# Fitting a nanobody to ribosomal protein uS19

How can a binder cover greasy side chains without stranding the charged and polar groups around them? That is the problem posed by this site on small ribosomal subunit protein uS19, from unclassified Mycoplasmatales, where leucine and isoleucine lie among lysine, glutamate and glutamine. Nothing here is measured: every structure and effect comes from a predictive model.

Target sequence: MSRSLKKELFINPKLKKKIDEYNKKIAELLKQGDEQKEIDKIYSNPIKVWSRSSTIYPEMIGFTIEIHKGKGFTKRQITQNMVGHKLGVFSPTRKTGKKGKAGTH

Starting nanobody: QVQLQESGGGLVEAGGSLRLSCLGSGLDFSFTAMGWFRQAPGKEREFVASISAGGSIINYADSVKGRFTISRDNAKNTVYLQMSSLKPEDTAVYYCAGIDPRDGRVWGQGTQVTVSS

Modelled complex:
């Protein structure tokens, strides 16, 4: 997070639209005094995102994002300490050393 | 364990102003969409205002639009309702409420606002 780059944050317009839609749904549930099941559905329903260069911003906090990584997606719930980072940081495309997959002996 | 506590209510003359506060304990407001509601005697509770967890999506009931302002300070775990140009019909118990991904819906205990003519 740079001191000078606040104004240059990128967010994919389709992602922003979906985040706005989810927040509007939460606002409507707040007005209705709604059931916990519907609240859980909104927060746990993943949003698939191909734009790894999008910056995480405060309105994303709490929602579940599936971040593209070439062959597949990494699923993450957005937390406050992720704000300001690019989505791709949390869905690496390269293996970081040996994975703990089958083949260890 | 999770609580919301309203404060700032009281008696005020018509045309006056009040600022309500809602302090959260046991939850993190950075995750929490917040709202204000009110209930006058003998009436159903009605929506007043809401603000998203990130602060950028704000809604008001038509009856308070232009007179009330909702805001939040997540560092203090507090949401506010600035009420201006108060009318006797604004007399009610005011409640704050929140929705977050872990605790679901949480209600405060309410604070009385009375507007005299």
């Amino acid at each position: 997070m740079s001191r000078s780059l606040k104004k240059e944050l990128f967010i994919n317009p389709k992602l922003k639209k979906k985040i706005d839609e989810y927040n509007k749904k939460i606002a409507e549930l707040l007005k209705q005094g709604d059931e916990q099941k519907e609240i859980d559905k909104i927060y746990s329903n993943p949003i698939k995102v191909w734009s790894r260069s999008s910056t995480i911003y405060p309105e994303m906090i709490g929602f579940t994002i599936e971040i593209h990584k070439g062959k597949g997606f990494t699923k993450r719930q957005i937390t406050q300490n992720m704000v300001g980072h690019k989505l791709g940081v949390f869905s690496p495309t390269r293996k970081t050393g040996k994975k703990g997959k089958a083949g260890t002996h | 364990q999770v609580q919301l506590q309203e404060s700032g209510g009281g008696l005020v003359e018509a045309g006056g102003s009040l600022r309500l506060s809602c302090l959260g304990s046991g939850l993190d407001f950075s995750f929490t969409a917040m709202g204000w509601f009110r209930q006058a005697p003998g009436k159903e509770r009605e929506f007043v205002a809401s603000i998203s967890a990130g602060g950028s999506i704000i809604n008001y009931a038509d009856s308070v639009k232009g007179r009330f302002t909702i805001s939040r300070d997540n560092a203090k775990n507090t949401v506010y309702l600035q009420m201006s140009s108060l009318k006797p019909e604004d007399t009610a118990v005011y409640y704050c409420a929140g929705i977050d991904p872990r605790d679901g819906r949480v209600w405060g205990q309410g604070t009385q606002v009375t507007v005299s003519s």

Numbering runs sequentially along each chain, not by an antibody scheme. Each round mutates the reference, the nanobody's best version so far, mostly in its binding loops, CDR1 to CDR3.

## The CDR2 turn and the CDR1 edge

Do S52→N and G54→K help or hurt predicted binding, or neither? In CDR2, the S52 side chain and G54 backbone both hydrogen-bond to target E59.

They hurt badly, and the model cannot place the variant reliably. Lysine might seem to suit a glutamate, but this turn probably needs small residues to wrap around it.

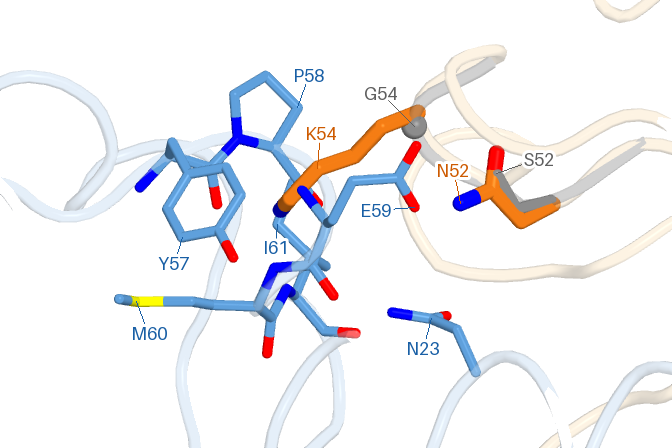
S52→N and G54→K overlaid on the reference pose near target P58 and E59, with old side chains gray, new ones orange and target residues blue. Throughout, dashed lines are the polar contacts of just the one model drawn; the discussion ignores those that don't recur across predictions.

Are F31→I and A33→G expected to raise affinity, lower it or leave it alone? In CDR1, F31 rests on target I61 and T79, while A33 grazes target I26 and L30.

They lower it sharply, leaving no trustworthy pose. Both remove nonpolar surface, which may loosen the fit.

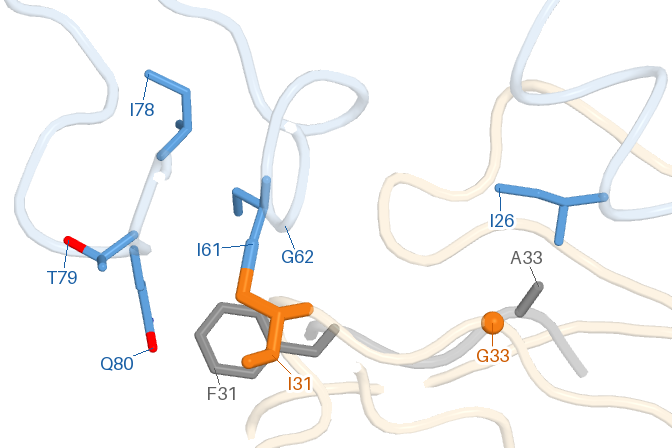
F31→I and A33→G beside target I26, I61 and T79.

## CDR3 and the target's helices

Do S52→K and R105→L favor the modelled complex? S52 bonds to target E59. R105, in CDR3, lies against target L30 and G33 and hydrogen-bonds to the L30 backbone.

They strongly disfavor it, and no clear pose emerges. Lysine may crowd the turn, and leucine cannot make arginine's side-chain bond.

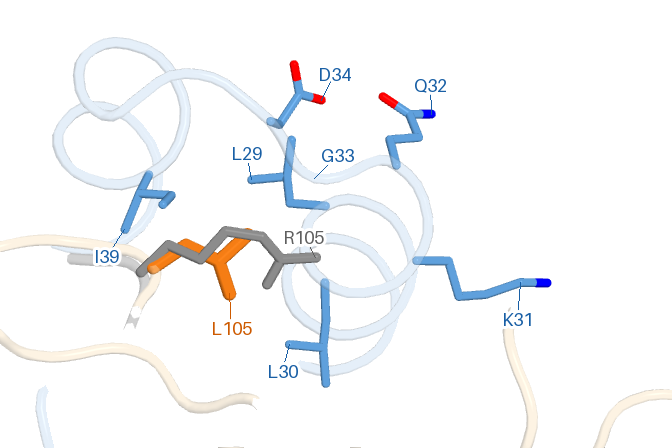
R105→L overlaid on the reference pose near target L30 and G33.

Do S30→N and I99→P predict a stronger binder, a weaker one or no change? S30 hydrogen-bonds to target Q80, and I99 nestles among target I26, L29, L30 and I39.

A weaker one, with an uncertain pose. Proline could bend CDR3 and uncover that hydrophobic patch, though asparagine may share the blame.

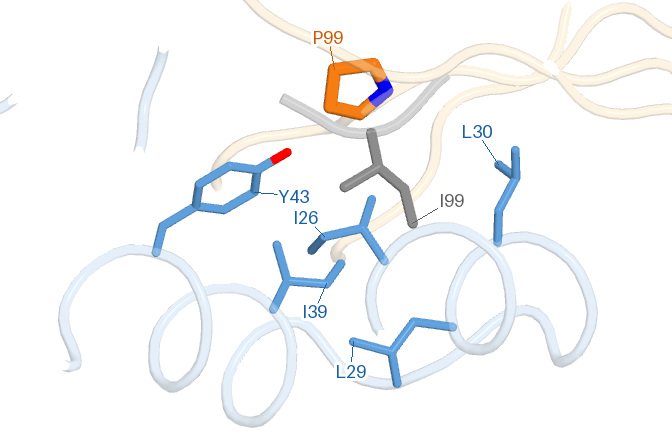
I99→P overlaid on the reference pose among target I26, L29, L30 and I39.

Would G55→R and R105→N help or hurt in the model? The G55 backbone bonds to target E59, and R105 covers target L30 and G33.

They hurt greatly, and the placement is unreliable. The turn may need glycine's flexibility, while asparagine offers little surface for packing.

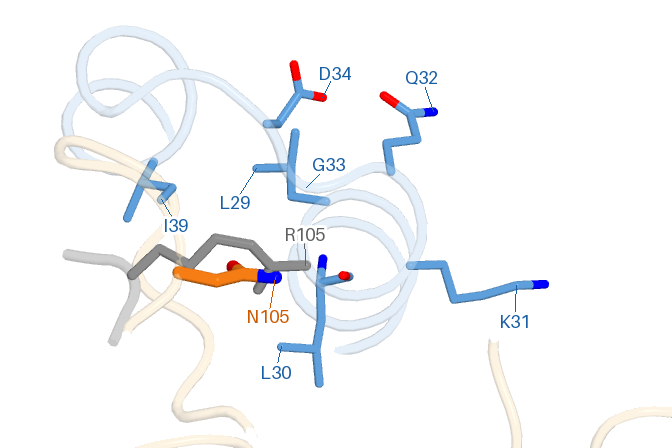
R105→N overlaid on the reference pose near target L30 and G33.

What do G54→S and R105→L do to predicted affinity? G54 bonds through its backbone to target E59, and R105 to the backbone of target L30.

They reduce it steeply, with no dependable pose. Even serine could strain a glycine turn, but the leucine might equally be responsible.

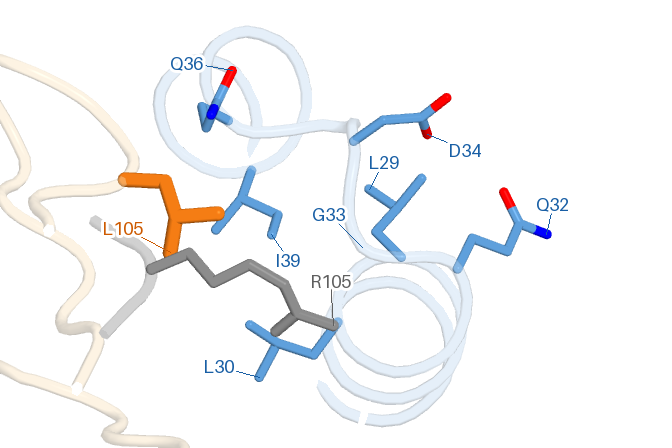
R105→L beside target L30, G33 and I39.

Is computed complex formation favored by S50→R, D100→E and R105→S? S50 brushes target A27 and L30, D100 brushes target Y43, and R105 leans on target L30 and G33.

It is heavily disfavored, and the pose is unresolved. Plausibly, arginine puts bulk and charge against a nonpolar surface while serine leaves a gap.

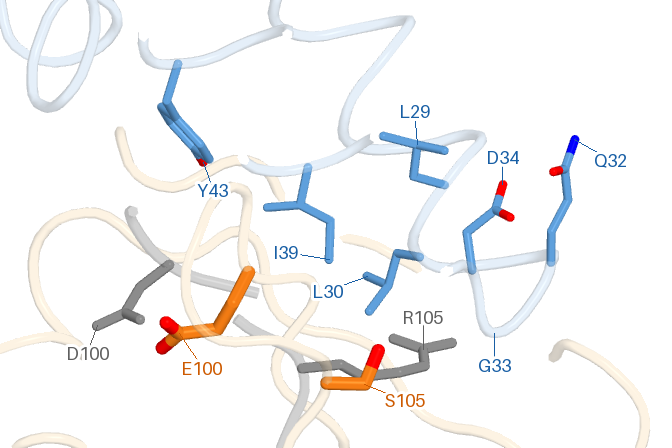
D100→E and R105→S overlaid on the reference pose near target L30, G33 and Y43.

## The CDR1 and CDR2 rim

With F31→Y, A53→Y and G54→F, is the predicted binder stronger, weaker or unchanged? F31 packs against target I61 and T79, A53 skims target E59, and G54 bonds to that glutamate.

Much weaker, with no convincing placement. Two new rings probably overfill the CDR2 turn.

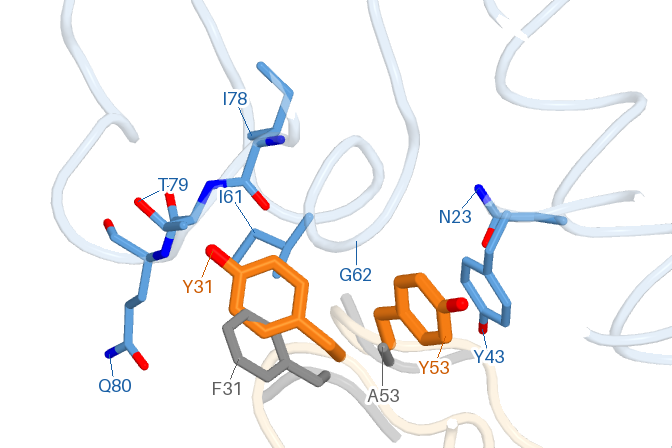
F31→Y and A53→Y overlaid on the reference pose near target Y43, I61 and T79.

Are S30→T and S50→N helpful, harmful or neutral in the prediction? S30 bonds to target Q80, and S50 lightly touches target A27 and L30.

Harmful, and the pose is doubtful. Both stay polar but grow, so space may be tight at either position.

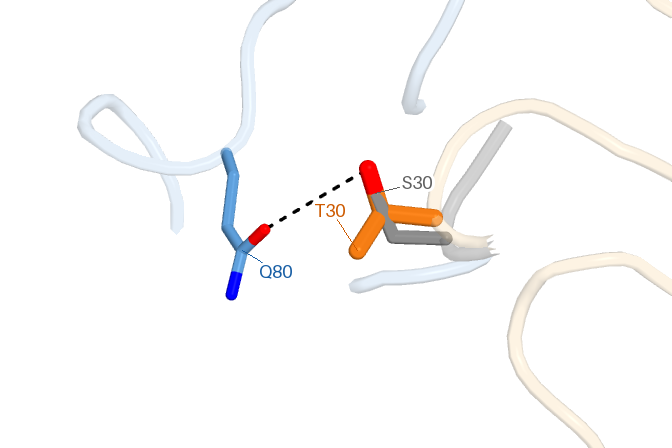
S30→T beside target Q80.

## The helical face and the CDR1 flank

Should D103→R and R105→F enhance or reduce computed affinity? D103 just reaches target Q36, while R105 packs against target L30 and G33 and bonds to the L30 backbone.

They enhance it, and this variant becomes the reference. F105 loses that bond but keeps the packing, extends it to target I39, and bonds through its own backbone to target Q36. R103 still only grazes that glutamine. Elsewhere, F31 gains target Q77 and S50 settles against target L30, while S30 loses its bond to target Q80. A broad ring may replace arginine's long side chain better than smaller residues do, though the two mutations cannot be separated.

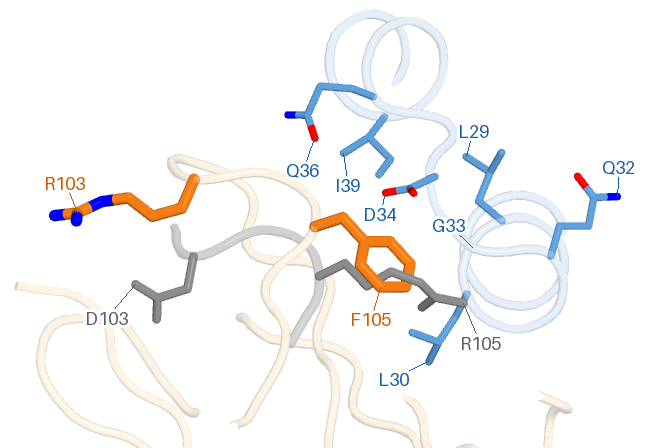
D103→R and R105→F beside target L30, G33, Q36 and I39.

Do S30→P, G54→T and F105→L favor or disfavor the predicted complex? S30 now skims target I61 and Q80, and G54 skims target P58 and E59. F105 covers target L30, G33 and I39, with a backbone bond to target Q36.

They disfavor it markedly, and no firm pose remains. Proline and threonine may constrain their loops, and leucine offers less surface than the ring.

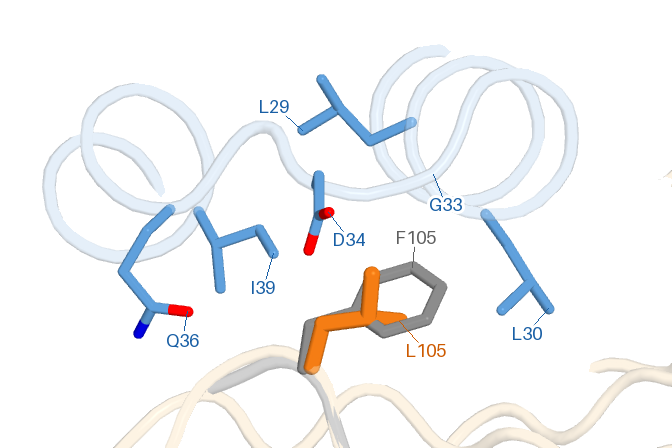
F105→L overlaid on the reference pose near target L30, G33 and I39.

Do F31→L and G98→Y strengthen or weaken modelled binding? F31 spans target I61, G62, Q77 and T79, while G98 scarcely meets target L30.

They weaken it greatly, leaving the pose undetermined. Leucine may cover the strands less well, and tyrosine may not fit at the base of CDR3.

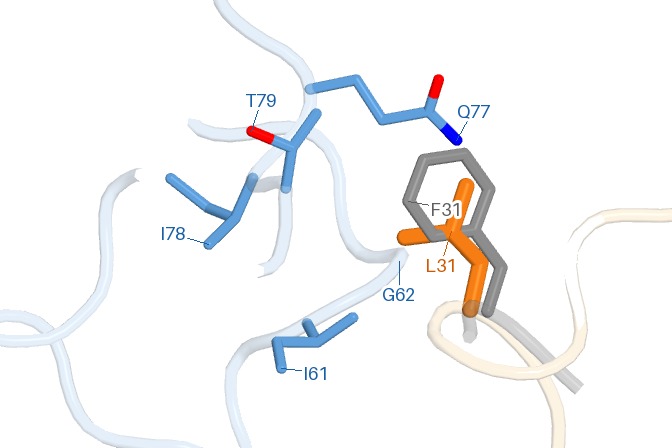
F31→L overlaid on the reference pose near target I61, G62, Q77 and T79.

Are F31→R, A33→T and S52→T predicted to help or hurt? F31 lies across target I61, G62, Q77 and T79, A33 grazes target I26 and L30, and S52 bonds to target E59.

They hurt severely, with no credible pose. The first two bring polar groups to largely nonpolar contacts, and the third may crowd the turn.

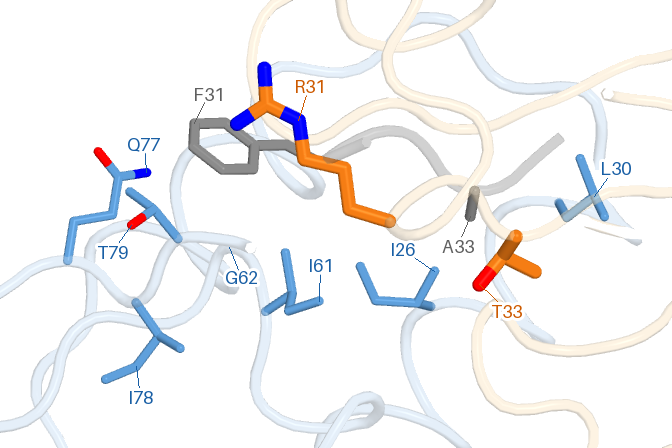
F31→R and A33→T beside target I26, L30, I61 and T79.

Does expected affinity rise or fall with S30→G, A33→V and F105→R? S30 brushes target I61 and Q80, and A33 brushes target I26 and L30. F105 packs against target L30, G33 and I39 and bonds to target Q36.

It rises substantially, making this the reference, with R103 retained. V33 packs against target I26 and A27, R105 recovers its bond to the target L30 backbone, and G30 makes only light contact. CDR1 rearranges: F29 meets target Q77 and T79, T32 bonds to target Y43, and F31 leaves target I61, G62 and Q77. Valine plausibly supplies nonpolar bulk without threonine's hydroxyl, and glycine may free the loop, but neither is tested alone.

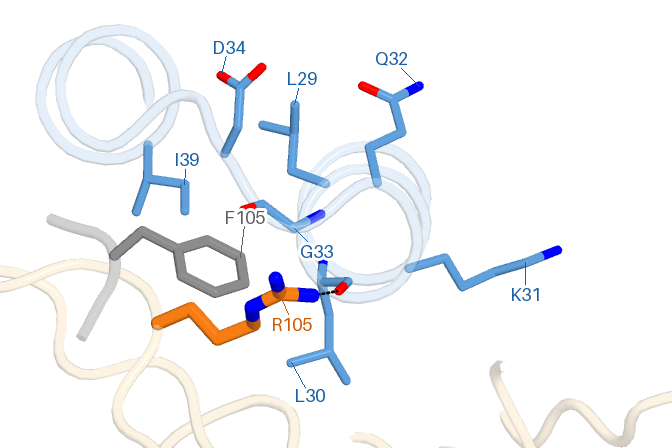
F105→R beside target L30 and G33.

## Around the target's Y43 and strands

Do T32→H and A53→Y favor complex formation in the model? T32 bonds to target Y43 and packs against it and target I61. A53 rests on target P58, with a backbone bond to target E59.

They strongly disfavor it. H32 now bonds to target N23 and the I61 backbone and touches target F63, while Y53 meets target I61 and bonds to target Q80. The old contacts disappear, as do backbone bonds from N74 to target Q80 and from R102 to target Q36. The larger residues seem to displace the binder, gaining contacts at the expense of a better fit.

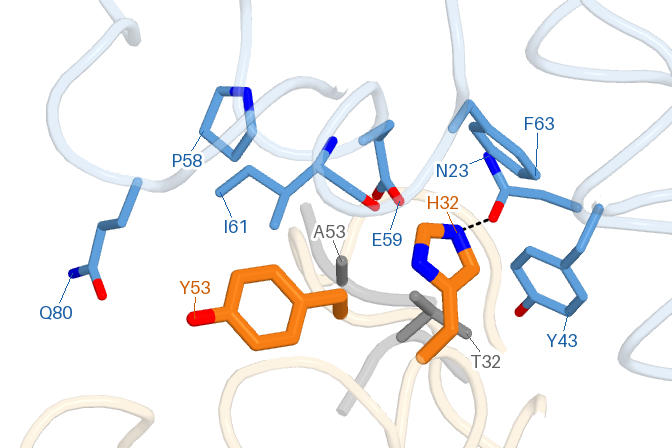
T32→H and A53→Y among target N23, Y43, E59, I61 and Q80.

Do F29→V and D100→N give a stronger, weaker or unchanged binder by prediction? F29 packs against target Q77 and T79, and D100 skims target I39.

A stronger one, which becomes the reference. V29 keeps only target Q77, and N100 still skims target I39. Packing is also lost between A53 and target P58, and between P101 and target G62. These contacts do not explain the gain, though removing a negative charge near target D40 might contribute.

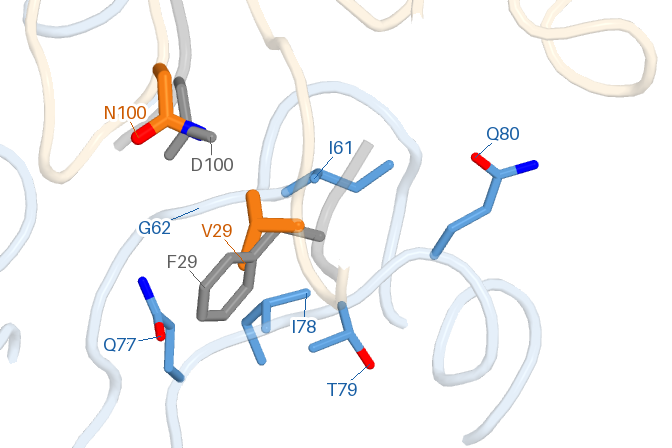
F29→V and D100→N, with target I61, Q77 and T79 drawn.

Will I99→V and G104→F help or hurt computed binding? I99 sits against target I26, L30 and I39, and G104 lightly touches target Q36 and I39.

They hurt considerably. V99 no longer reaches target I39, and although F104 packs against target Q36, R102 loses its backbone bond to that residue. The shorter side chain probably underfills the patch, and the ring may distort CDR3.

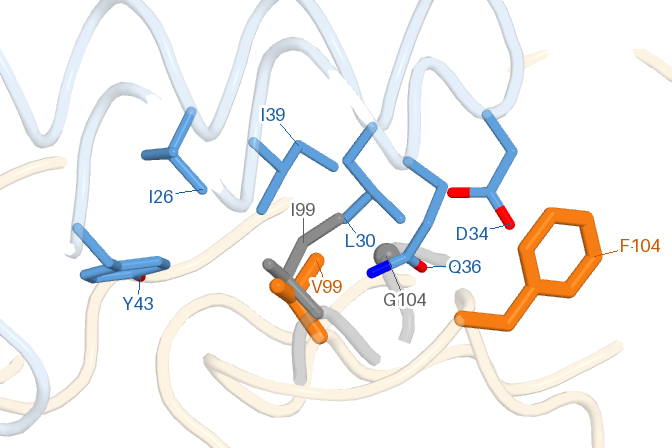
I99→V and G104→F beside target I26, L30, Q36 and I39.

Are T32→V and N100→W expected to increase or decrease affinity? T32 bonds to target Y43 and packs against it and target I61, while N100 grazes target I39.

They decrease it. V32 holds no lasting target contact, and W100 still only grazes target I39. I99 trades target I26 for L29, F31 regains target I61, and R102 adds a backbone bond to target D40. Valine has threonine's shape without its hydroxyl, so the missing bond is a likely cost, though tryptophan may also contribute.

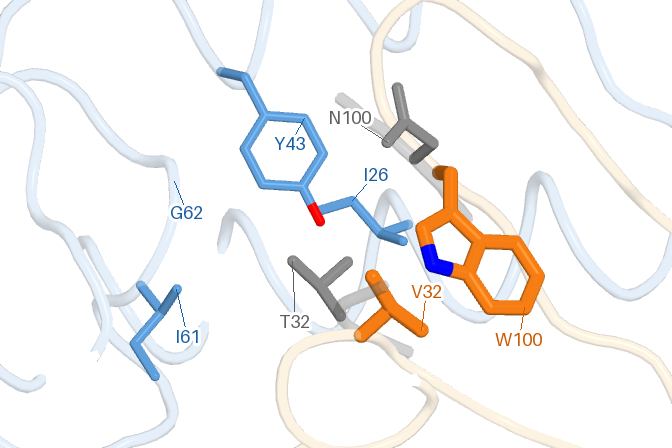
T32→V and N100→W beside target I26, Y43 and I61.

## The whole interface

The best design carries F29→V, S30→G, A33→V, D100→N and D103→R. It is predicted to bind far better than the starting nanobody, with a confidently modelled interface.

Its sequence: QVQLQESGGGLVEAGGSLRLSCLGSGLDVGFTVMGWFRQAPGKEREFVASISAGGSIINYADSVKGRFTISRDNAKNTVYLQMSSLKPEDTAVYYCAGINPRRGRVWGQGTQVTVSS

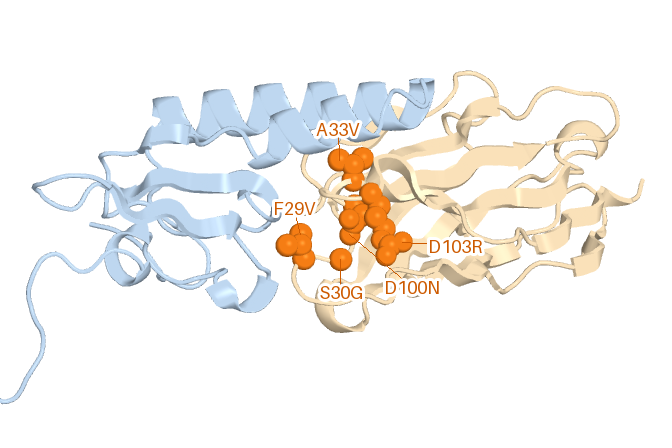
The final complex, with the target pale blue, the nanobody pale orange and side chains that differ from the start as orange spheres.

What does this target want from a binder? The predictions favor nonpolar cover for its helices: binder V33 on target I26 and A27, and binder I99 on target I26, L30 and I39. The binder's framework residues F37 and F47, never varied, complete the cover around target L30 and K31. Binder position 105 suits a large side chain, either arginine, which also bonds to the target L30 backbone, or possibly phenylalanine.

On the polar side, the predictions favor small residues at binder positions 52 to 56, surrounding target E59 with serine hydroxyls and backbone hydrogen bonds. They also favor threonine at binder position 32 for target Y43, with a small residue at position 30.

Since every round combines mutations, the cautions are inferences too. The predictions argue against enlarging the CDR2 turn, shortening I99, replacing F31, or putting leucine or a small polar residue at position 105. Added rings and new contacts are no guarantee of a better predicted fit.